The target is an arsenate reductase from Pseudomonadota, an enzyme that converts arsenate to arsenite. The site is a patch of helices and connecting loops that mixes charged and nonpolar side chains.

Target sequence, possibly one domain of the protein: MITYWHNPRCSKSRAGLAFFEEKGVTVDVRLYQKDGPTLAELTKVQALLDVPAIQMMRRKDALFKELNLSADMDDAALLAAMAEHPALIERPIAFTATTARIGRPTEALAELL

Starting antibody Fv: VH: QVQLVQSGAEVKKPGASVKVSCKASGYTLTERTINWMRQAPGQGLEWMGWISYDDGETTYADKFQGRVTFTLDTSISTAYMELSRLRSDDTAVYYCARKRRNPTDPGYYWGQGTLVTVSS VL: DVVMTQSPLSLPVTLGQPASISCRSSQSLLFIGGLQLLHWYLQKPGQSPQLLIYLASNRGSGVPDRFSGSGSGTDFTLKISRVEAEDVGVYYCMQGLQPPKTFGQGTKLEIK

This is the structural model for those sequences.
Amino acid sequence: MITYWHNPRCSKSRAGLAFFEEKGVTVDVRLYQKDGPTLAELTKVQALLDVPAIQMMRRKDALFKELNLSADMDDAALLAAMAEHPALIERPIAFTATTARIGRPTEALAELL
Amino acid sequence: QVQLVQSGAEVKKPGASVKVSCKASGYTLTERTINWMRQAPGQGLEWMGWISYDDGETTYADKFQGRVTFTLDTSISTAYMELSRLRSDDTAVYYCARKRRNPTDPGYYWGQGTLVTVSS
Amino acid sequence: DVVMTQSPLSLPVTLGQPASISCRSSQSLLFIGGLQLLHWYLQKPGQSPQLLIYLASNRGSGVPDRFSGSGSGTDFTLKISRVEAEDVGVYYCMQGLQPPKTFGQGTKLEIK
């Protein structure tokens, strides 16, 4: 089962859904800005992505600067910021029980098949 | 394992400059910062600033602003710290340090340190 | 700048006895999610600093359970329940809340 963190206003997030639809794959869509991921969920997804927490974030977003965040913060702090402020989360992110990918480029999502 | 290997000890005269290298090996370090710190003999640790691997953005502690420059050569995973207009009180061990990305084992991977001695 | 003040600066301890080090910050280190961005490092003689405690109370990897951290806001404590010979060195608290990152003056622990 693939979980898909979706923002309908984001073209890359829409492209990732279209990618799975074209492949005939059903995903469990989560509107993560409305139903925000918990710290535990973000921590698990970071482990599946195997990247620094900063790479899960929209660091060029105005909110990042408004919250006085920096790239040198501990991953635990950045994950806590994403749990509190889901708009900070990079999209789309899709994952299974064992594998996660950020859909940038969209073709990276193929690794979940 | 991540290792940070620094250039060797330097002896400089007042007014000169020094450039310390810090090479990351054993793992690609493309998405984190490199911090620079120093420790004068018998003194505590002093943070000098950082440079970001992913965009080259720098932050310098006010004390060093105008005298220190951090640079990167990402093709060889190497960071550099250059300190100019050296004074005798710049004599210290200079460390590079990279933030660990493990949320349950945070902190830094530290370089071995580079002794810079400034004497006339 | 956030000023970090440690006490004591010199700590002679008898082997097997407890030790306690205080760290006070000039402003609260409270962050999003209730995190306290205060860390403790040990620098053994001739070595680079090593992480002991992160986020005020969590032990770093491989750190013995005789080390514990506590505190919040501006007041933090590192405790060693039973000092061993390998614990000799200089202990630093460090704040990670905002640049410039700042350290306490250091507490030199010695066996008396």
């Amino acid at each position: 089962m693939i979980t898909y963190w979706h923002n309908p206003r984001c073209s890359k997030s829409r492209a990732g859904l279209a990618f799975f639809e074209e492949k005939g794959v059903t995903v469990d869509v989560r509107l993560y800005q409305k139903d925000g991921p918990t710290l535990a969920e973000l921590t698990k997804v970071q482990a599946l992505l195997d990247v620094p927490a900063i790479q899960m974030m929209r660091r060029k977003d105005a909110l990042f600067k408004e919250l006085n965040l920096s790239a040198d913060m501990d991953d635990a702090a950045l994950l806590a910021a994403m749990a509190e402020h889901p708009a900070l989360i990079e999209r789309p992110i899709a994952f299974t029980a064992t594998t996660a990918r950020i859909g940038r480029p969209t073709e990276a999502l193929a690794e979940l098949l | 394992q991540v290792q940070l290997v620094q250039s060797g000890a330097e002896v400089k005269k007042p007014g000169a400059s020094v450039k310390v290298s810090c090479k990351a090996s054993g793992y690609t370090l493309t998405e984190r910062t490199i911090n620079w710190m120093r420790q004068a003999p018998g003194q505590g640790l002093e943070w000098m600033g950082w440079i970001s691997y992913d965009d080259g953005e720098t932050t310098y502690a006010d004390k060093f602003q105008g005298r220190v420059t951090f640079t990167l050569d990402t093709s060889i995973s190497t960071a550099y710290m250059e300190l100019s207009r050296l004074r005798s009180d710049d004599t210290a061990v200079y460390y590079c340090a990279r933030k660990r990305r493990n949320p349950t084992d945070p902190g830094y991977y530290w370089g071995q340190g580079t002794l810079v001695t400034v004497s006339s | 700048d956030v000023v970090m003040t440690q006490s004591p600066l010199s700590l002679p301890v008898t082997l097997g006895q407890p030790a306690s080090i205080s760290c006070r910050s000039s402003q609260s280190l409270l962050f999003i999610g209730g995190l306290q961005l205060l860390h403790w490092y040990l620098q053994k003689p001739g070595q680079s600093p090593q992480l002991l405690i992160y986020l005020a109370s969590n032990r770093g990897s491989g750190v013995p359970d005789r080390f514990s951290g506590s505190g919040s806001g501006t007041d933090f404590t590192l405790k060693i329940s039973r000092v061993e010979a390998e614990d000799v060195g200089v202990y630093y608290c460090m704040q990670g809340l905002q640049p410039p990152k700042t350290f306490g003056q250091g507490t030199k622990l010695e066996i008396k």

Binder residues are marked HC (heavy chain) or LC (light chain) and numbered sequentially along each chain; unmarked residues are the target's. All structures and outcomes here were predicted by a model rather than measured, and real binding may differ.

In the starting model, polar side chains from both chains met the loop residues Asp72 and Asp74, while CDR-L1 lay against the helix that follows. Each variant was compared with the template, the best design up to that point.

## Variant 1: HC 50 and 99

Mutating HC Trp50 to Lys in CDR-H2 and HC Lys99 to Tyr in CDR-H3 gave a large predicted loss. The new lysine replaced tryptophan against Asp72, adding a salt bridge there and a hydrogen bond to the Ala71 backbone. The tyrosine, however, lay against Asp75, and the old salt bridge to Asp74 was gone. The binder shifted, and HC Asn35 and LC Lys101 lost their bonds to Asp72. One new charge pair apparently could not repay a disrupted network.

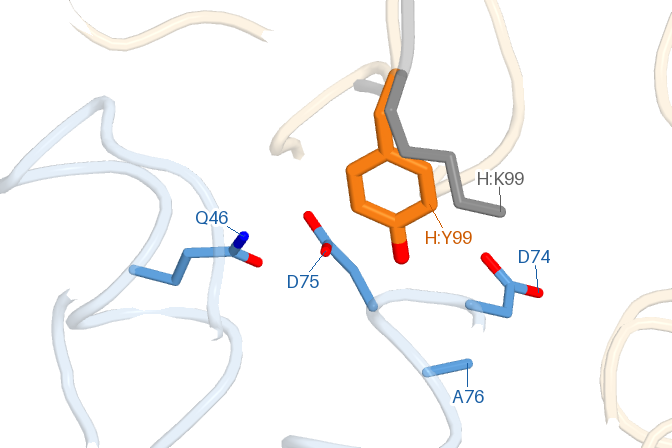
HC Lys99 to Tyr (old side chain gray, new orange) near target Gln46, Asp74, Asp75 and Ala76 (blue), with the old binder laid onto the new pose. The close-ups each come from a single predicted structure, whose polar contacts are dashed; only those that persist from model to model count as bonds in the text.

## Variant 2: HC 35 and 52

HC Asn35 to His in CDR-H1, with HC Ser52 to Leu in CDR-H2, left the prediction about level, so the template stayed. Histidine touched Asp72 without the asparagine's hydrogen bond, suggesting that this bond alone was dispensable. Leucine, like serine, only grazed Arg59.

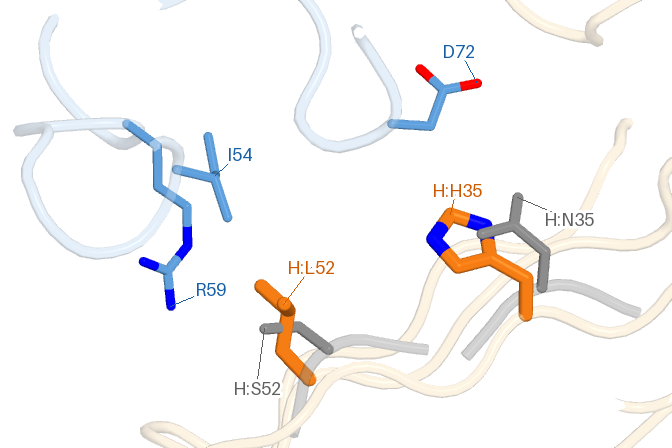
HC Asn35 to His and HC Ser52 to Leu near Ile54, Arg59 and Asp72, with the old binder laid onto the new pose.

## Variant 3: HC 31 and LC 32

The pair HC Glu31 to Thr in CDR-H1 and LC Ile32 to Arg in CDR-L1 came out behind in the prediction. Threonine contacted Gln55 where glutamate had rested on Pro52. Arginine kept the isoleucine's contacts with Ala81 and Glu84, reached Leu67 and formed a salt bridge to Glu84. These contacts do not readily explain the loss, although exposed salt bridges often contribute little.

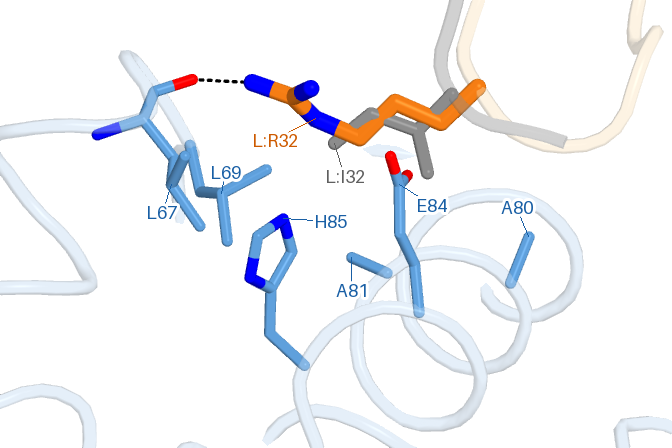
LC Ile32 to Arg near Leu67, Ala81 and Glu84.

## Variant 4: HC 103 and LC 31

HC Pro103 to Asn in CDR-H3 and LC Phe31 to Glu in CDR-L1 were computed to be strongly unfavorable, and the binder could not be placed reliably. The proline had only brushed the target, whereas the phenylalanine had covered Leu69, Met73 and Ala77. Putting a charge on that nonpolar patch was the likelier cause.

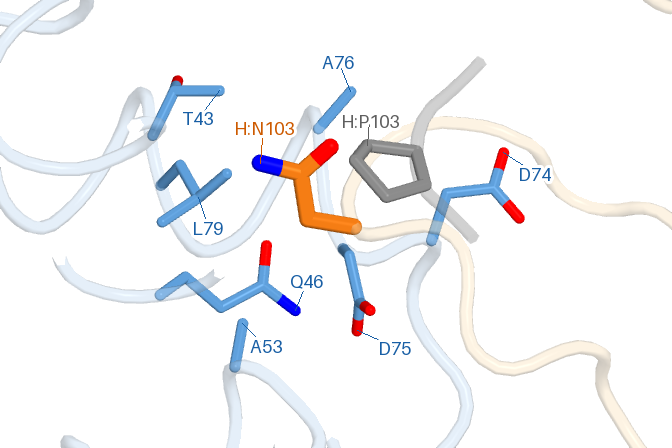
HC Pro103 to Asn near Gln46, Asp75 and Ala76, with the variant laid onto the template's pose.

## Variant 5: LC 31 and 37

Two CDR-L1 mutations, LC Phe31 to Arg and LC Leu37 to Gly, were predicted to weaken binding greatly. Again no trustworthy pose emerged. Both original side chains had rested on Ala77, so the pair probably stripped hydrophobic cover from the helix. Both charges had now fared badly at LC 31, though each came with a second mutation.

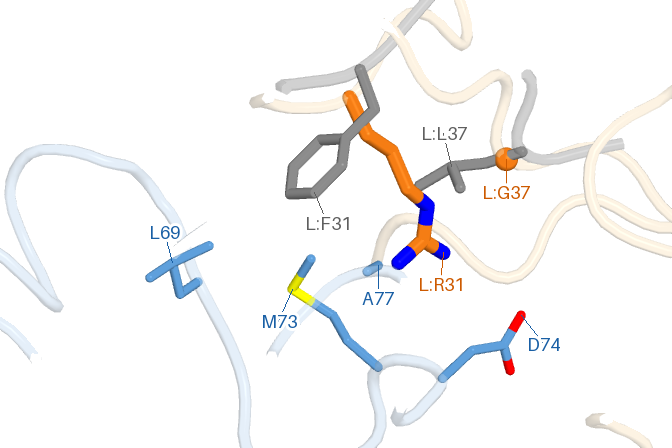
LC Phe31 to Arg and LC Leu37 to Gly near Leu69, Met73, Asp74 and Ala77.

## Variant 6: HC 55 and LC 101

With HC Asp55 to Gln in CDR-H2 and LC Lys101 to Asn in CDR-L3, the prediction hardly moved, and neither was kept. Glutamine lay against Arg59, where aspartate had only skimmed Lys60. Asparagine gave up the lysine's salt bridge to Asp72, which was either worth little or offset by new packing.

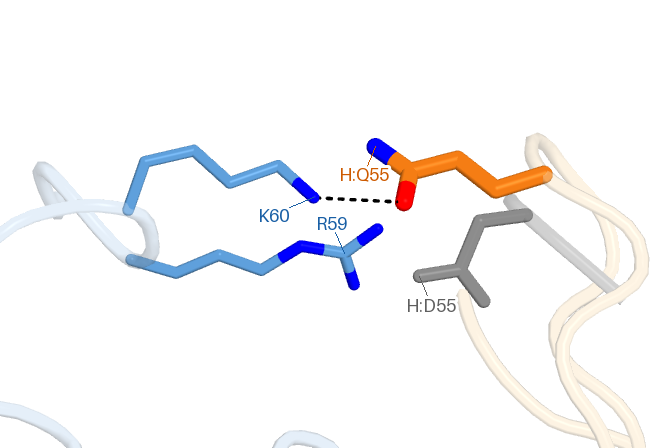
HC Asp55 to Gln beside Arg59 and Lys60.

## Variant 7: HC 103 and LC 96

HC Pro103 to Val in CDR-H3 and LC Gly96 to Val in CDR-L3 gave a predicted gain and became the template. The HC valine settled against Asp75 and Ala76, which proline had scarcely reached. The LC valine lightly touched Asp74, where glycine had made no lasting contact. Better filling of the interface or altered loop shape could account for the gain, and neither mutation can be credited alone.

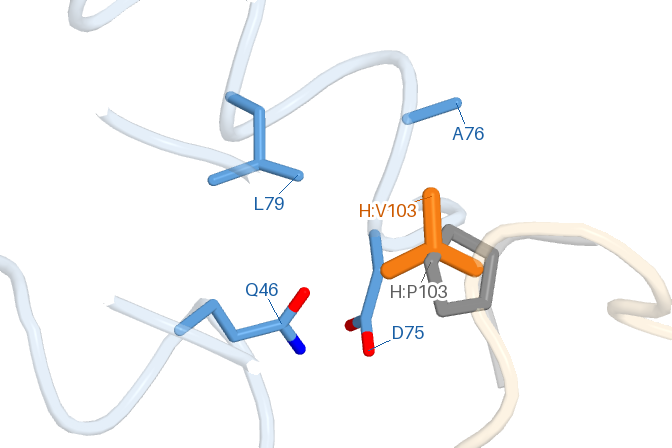
HC Pro103 to Val near Gln46, Asp75, Ala76 and Leu79.

## Variant 8: HC 33 and LC 37

Changing HC Thr33 to Arg in CDR-H1 and LC Leu37 to Lys in CDR-L1 put the design far behind in the prediction, with no dependable pose. The threonine had fitted against Ala71 and hydrogen-bonded to Asp72, and the leucine had sat at the edge of Met73 and Ala77. Positive charge looks attractive near an acidic loop, but arginine was probably too long, and lysine may have been ill suited to its nonpolar neighbors.

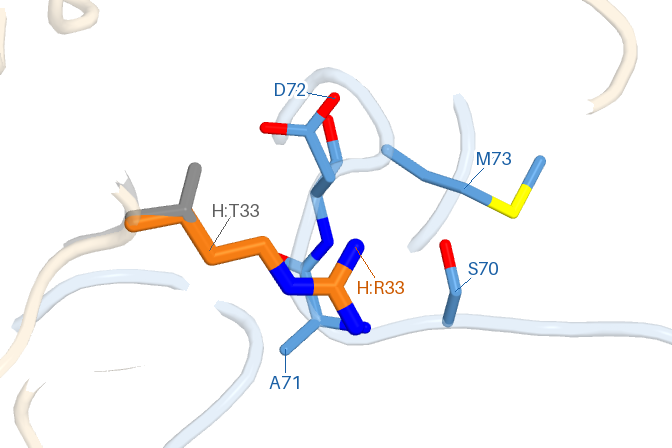
HC Thr33 to Arg near Ser70, Ala71, Asp72 and Met73, with the variant laid onto the template's pose.

## Variant 9: HC 101 and 103

In CDR-H3, HC Arg101 to Lys and HC Val103 to Lys were computed to be roughly neutral and were not carried forward. HC Lys101 preserved the salt bridge to Asp50 but lost the arginine's backbone hydrogen bond and its packing against Asp50 and Pro52. HC Lys103 held no stable contact, which suggests that the valine's packing against Asp75 and Ala76 was not essential.

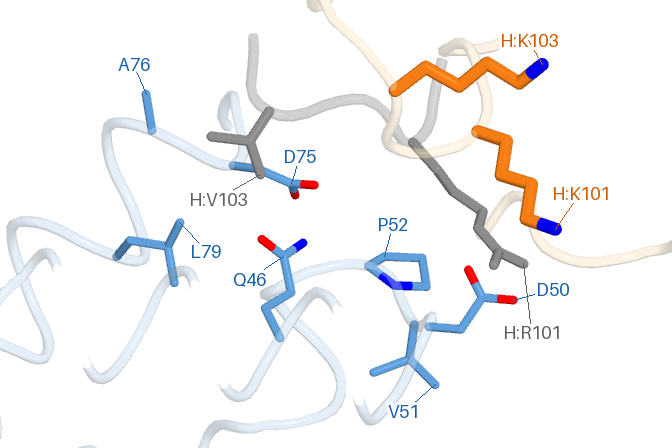
HC Arg101 to Lys and HC Val103 to Lys near Asp50, Pro52, Asp75 and Ala76.

## Variant 10: HC 52 and 101

HC Ser52 to Phe in CDR-H2 and HC Arg101 to Trp in CDR-H3 were predicted to strengthen binding, and both entered the template. Phenylalanine reached Ile54, Arg59 and Ala71 from a previously idle position. Tryptophan traded the arginine's polar bonds to Asp50 for packing across Asp50, Val51 and Pro52. Broad rings plausibly covered these surfaces better.

The surroundings adjusted too. HC Asp55 paired with Lys60 and HC Tyr108 hydrogen-bonded to Asp72, while HC Asp54 lost its salt bridge to Arg59 and HC Val103 left Ala76.

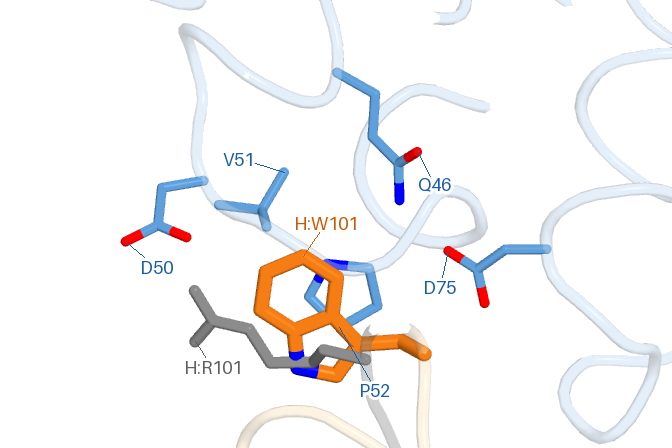
HC Arg101 to Trp near Asp50, Val51 and Pro52.

## Variant 11: HC 102 and LC 99

HC Asn102 to Gly in CDR-H3, together with LC Pro99 to Ala in CDR-L3, came out ahead in the prediction and became the template. Neither original residue had a steady contact, nor did the alanine. The glycine backbone, however, hydrogen-bonded to Asp75, and HC Pro106 regained contact with Asp74. Glycine's conformational freedom may have let the loop sit closer, though an indirect effect of the alanine remains possible.

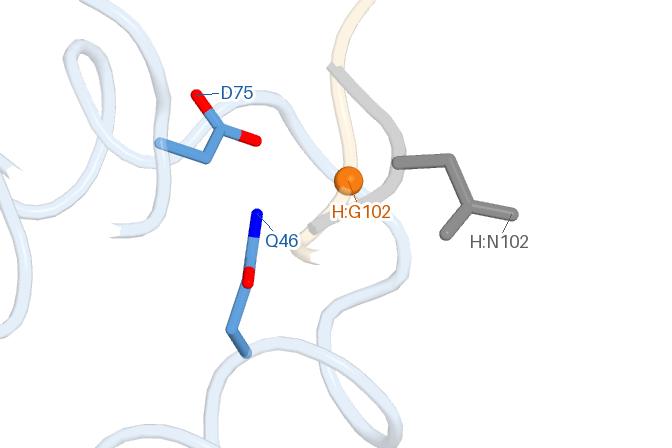
HC Asn102 to Gly near Gln46 and Asp75.

## Variant 12: HC 33 and 99

Mutating HC Thr33 to Met and HC Lys99 to Asn brought a predicted loss. Methionine still touched Ala71 and Asp72 but lacked the hydroxyl that had bonded to Asp72. Asparagine kept the hydrogen bond to the Asp72 backbone but lost the salt bridge to Asp74. HC Asn35 also let go of Asp72, so the acidic loop was probably left with too few polar partners.

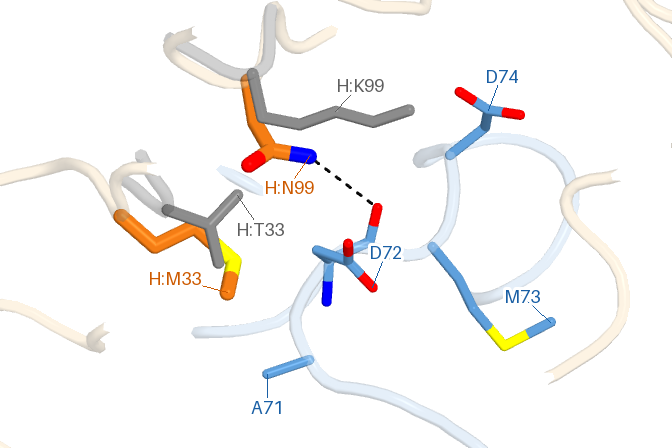
HC Lys99 to Asn and HC Thr33 to Met near Ala71, Asp72, Met73 and Asp74.

## Variant 13: HC 101 and LC 33

HC Trp101 to Gly in CDR-H3 and LC Gly33 to Ala in CDR-L1 were computed to be unfavorable. Removing the ring uncovered Asp50, Val51 and Pro52, while the alanine added only a glancing contact with Ala80. The lost aromatic surface seems the main cost, and new contacts from HC Val103 to Ala76 and LC Lys101 to Asp72 did not make up for it.

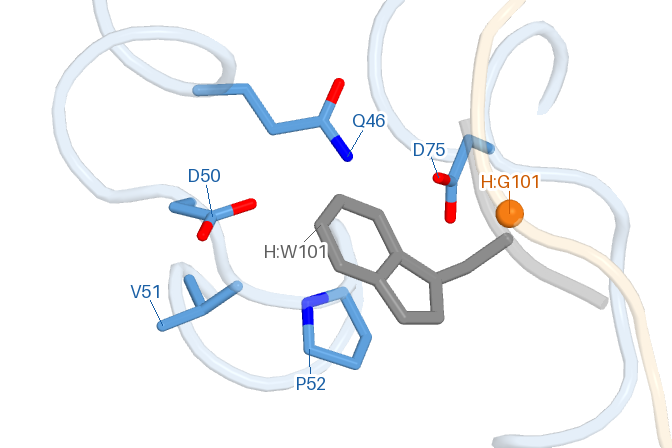
HC Trp101 to Gly near Asp50, Val51, Pro52 and Asp75.

## Variant 14: HC 33 and LC 35

HC Thr33 to Tyr in CDR-H1 and LC Leu35 to Trp in CDR-L1 produced a large predicted loss. Tyrosine lost the threonine's hold on Ala71 and Asp72 and merely brushed Ile54. HC Asn35 lost its bond to Asp72, and HC Phe52 left Ala71. The tryptophan stayed on Ala76 and bonded to its backbone but gave up Ala77. As with arginine and methionine, a larger side chain at HC 33 appeared to fit poorly.

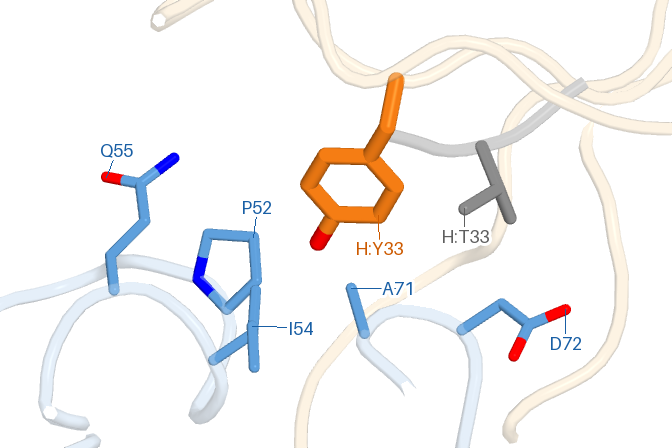
HC Thr33 to Tyr near Ile54, Ala71 and Asp72.

## Variant 15: HC 55 and 101

HC Asp55 to Glu and HC Trp101 to Tyr made little predicted difference, leaving the template in place. Glutamate kept the salt bridge to Lys60, while HC Asp54 took over the one to Arg59. Tyrosine covered the same residues as tryptophan and added a hydrogen bond to Asp50, suggesting that either ring could serve.

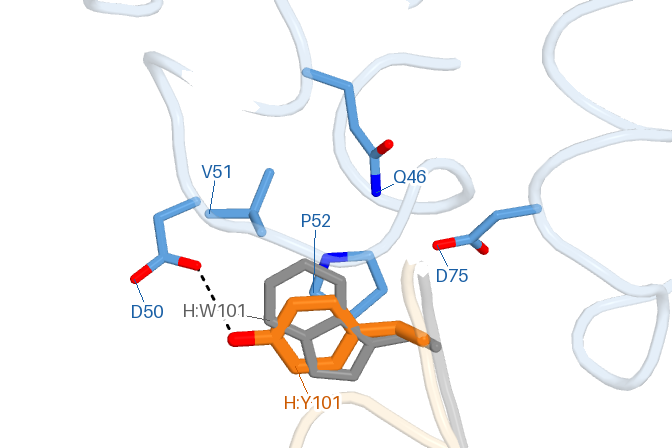
HC Trp101 to Tyr near Asp50, Val51 and Pro52.

## What the predictions favor

The best design was variant 11, far ahead of the start in the prediction. It carried HC Ser52 to Phe, HC Arg101 to Trp, HC Asn102 to Gly, HC Pro103 to Val, LC Gly96 to Val and LC Pro99 to Ala.

Final sequence: VH: QVQLVQSGAEVKKPGASVKVSCKASGYTLTERTINWMRQAPGQGLEWMGWIFYDDGETTYADKFQGRVTFTLDTSISTAYMELSRLRSDDTAVYYCARKRWGVTDPGYYWGQGTLVTVSS VL: DVVMTQSPLSLPVTLGQPASISCRSSQSLLFIGGLQLLHWYLQKPGQSPQLLIYLASNRGSGVPDRFSGSGSGTDFTLKISRVEAEDVGVYYCMQVLQAPKTFGQGTKLEIK

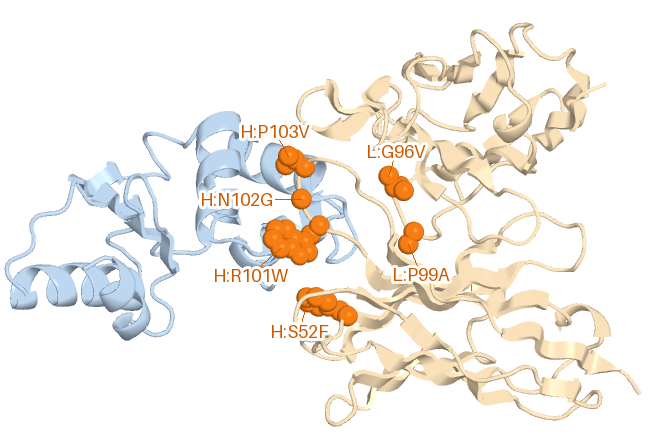
The final complex, with the target pale blue, the binder pale orange and side chains that differ from the start as orange spheres.

Since mutations came in pairs, preferences at single positions are inferences. The predictions favor a polar center around Asp72 and Asp74, with a small hydrogen-bonding threonine at HC 33 and a lysine at HC 99. HC Asn35 and LC Lys101 supported that center, though each was replaceable in one variant.

Around it, they favor nonpolar cover: LC Phe31 and its neighboring leucines over Leu69, Met73 and Ala77, an aromatic at HC 101 over Val51 and Pro52, and phenylalanine at HC 52 against Arg59 and Ala71. Glycine at HC 102 appears to help the backbone reach Asp75. They disfavor bulk at HC 33, charge at LC 31 or LC 37, and losing the salt bridge to Asp74 along with other bonds to the acidic loop.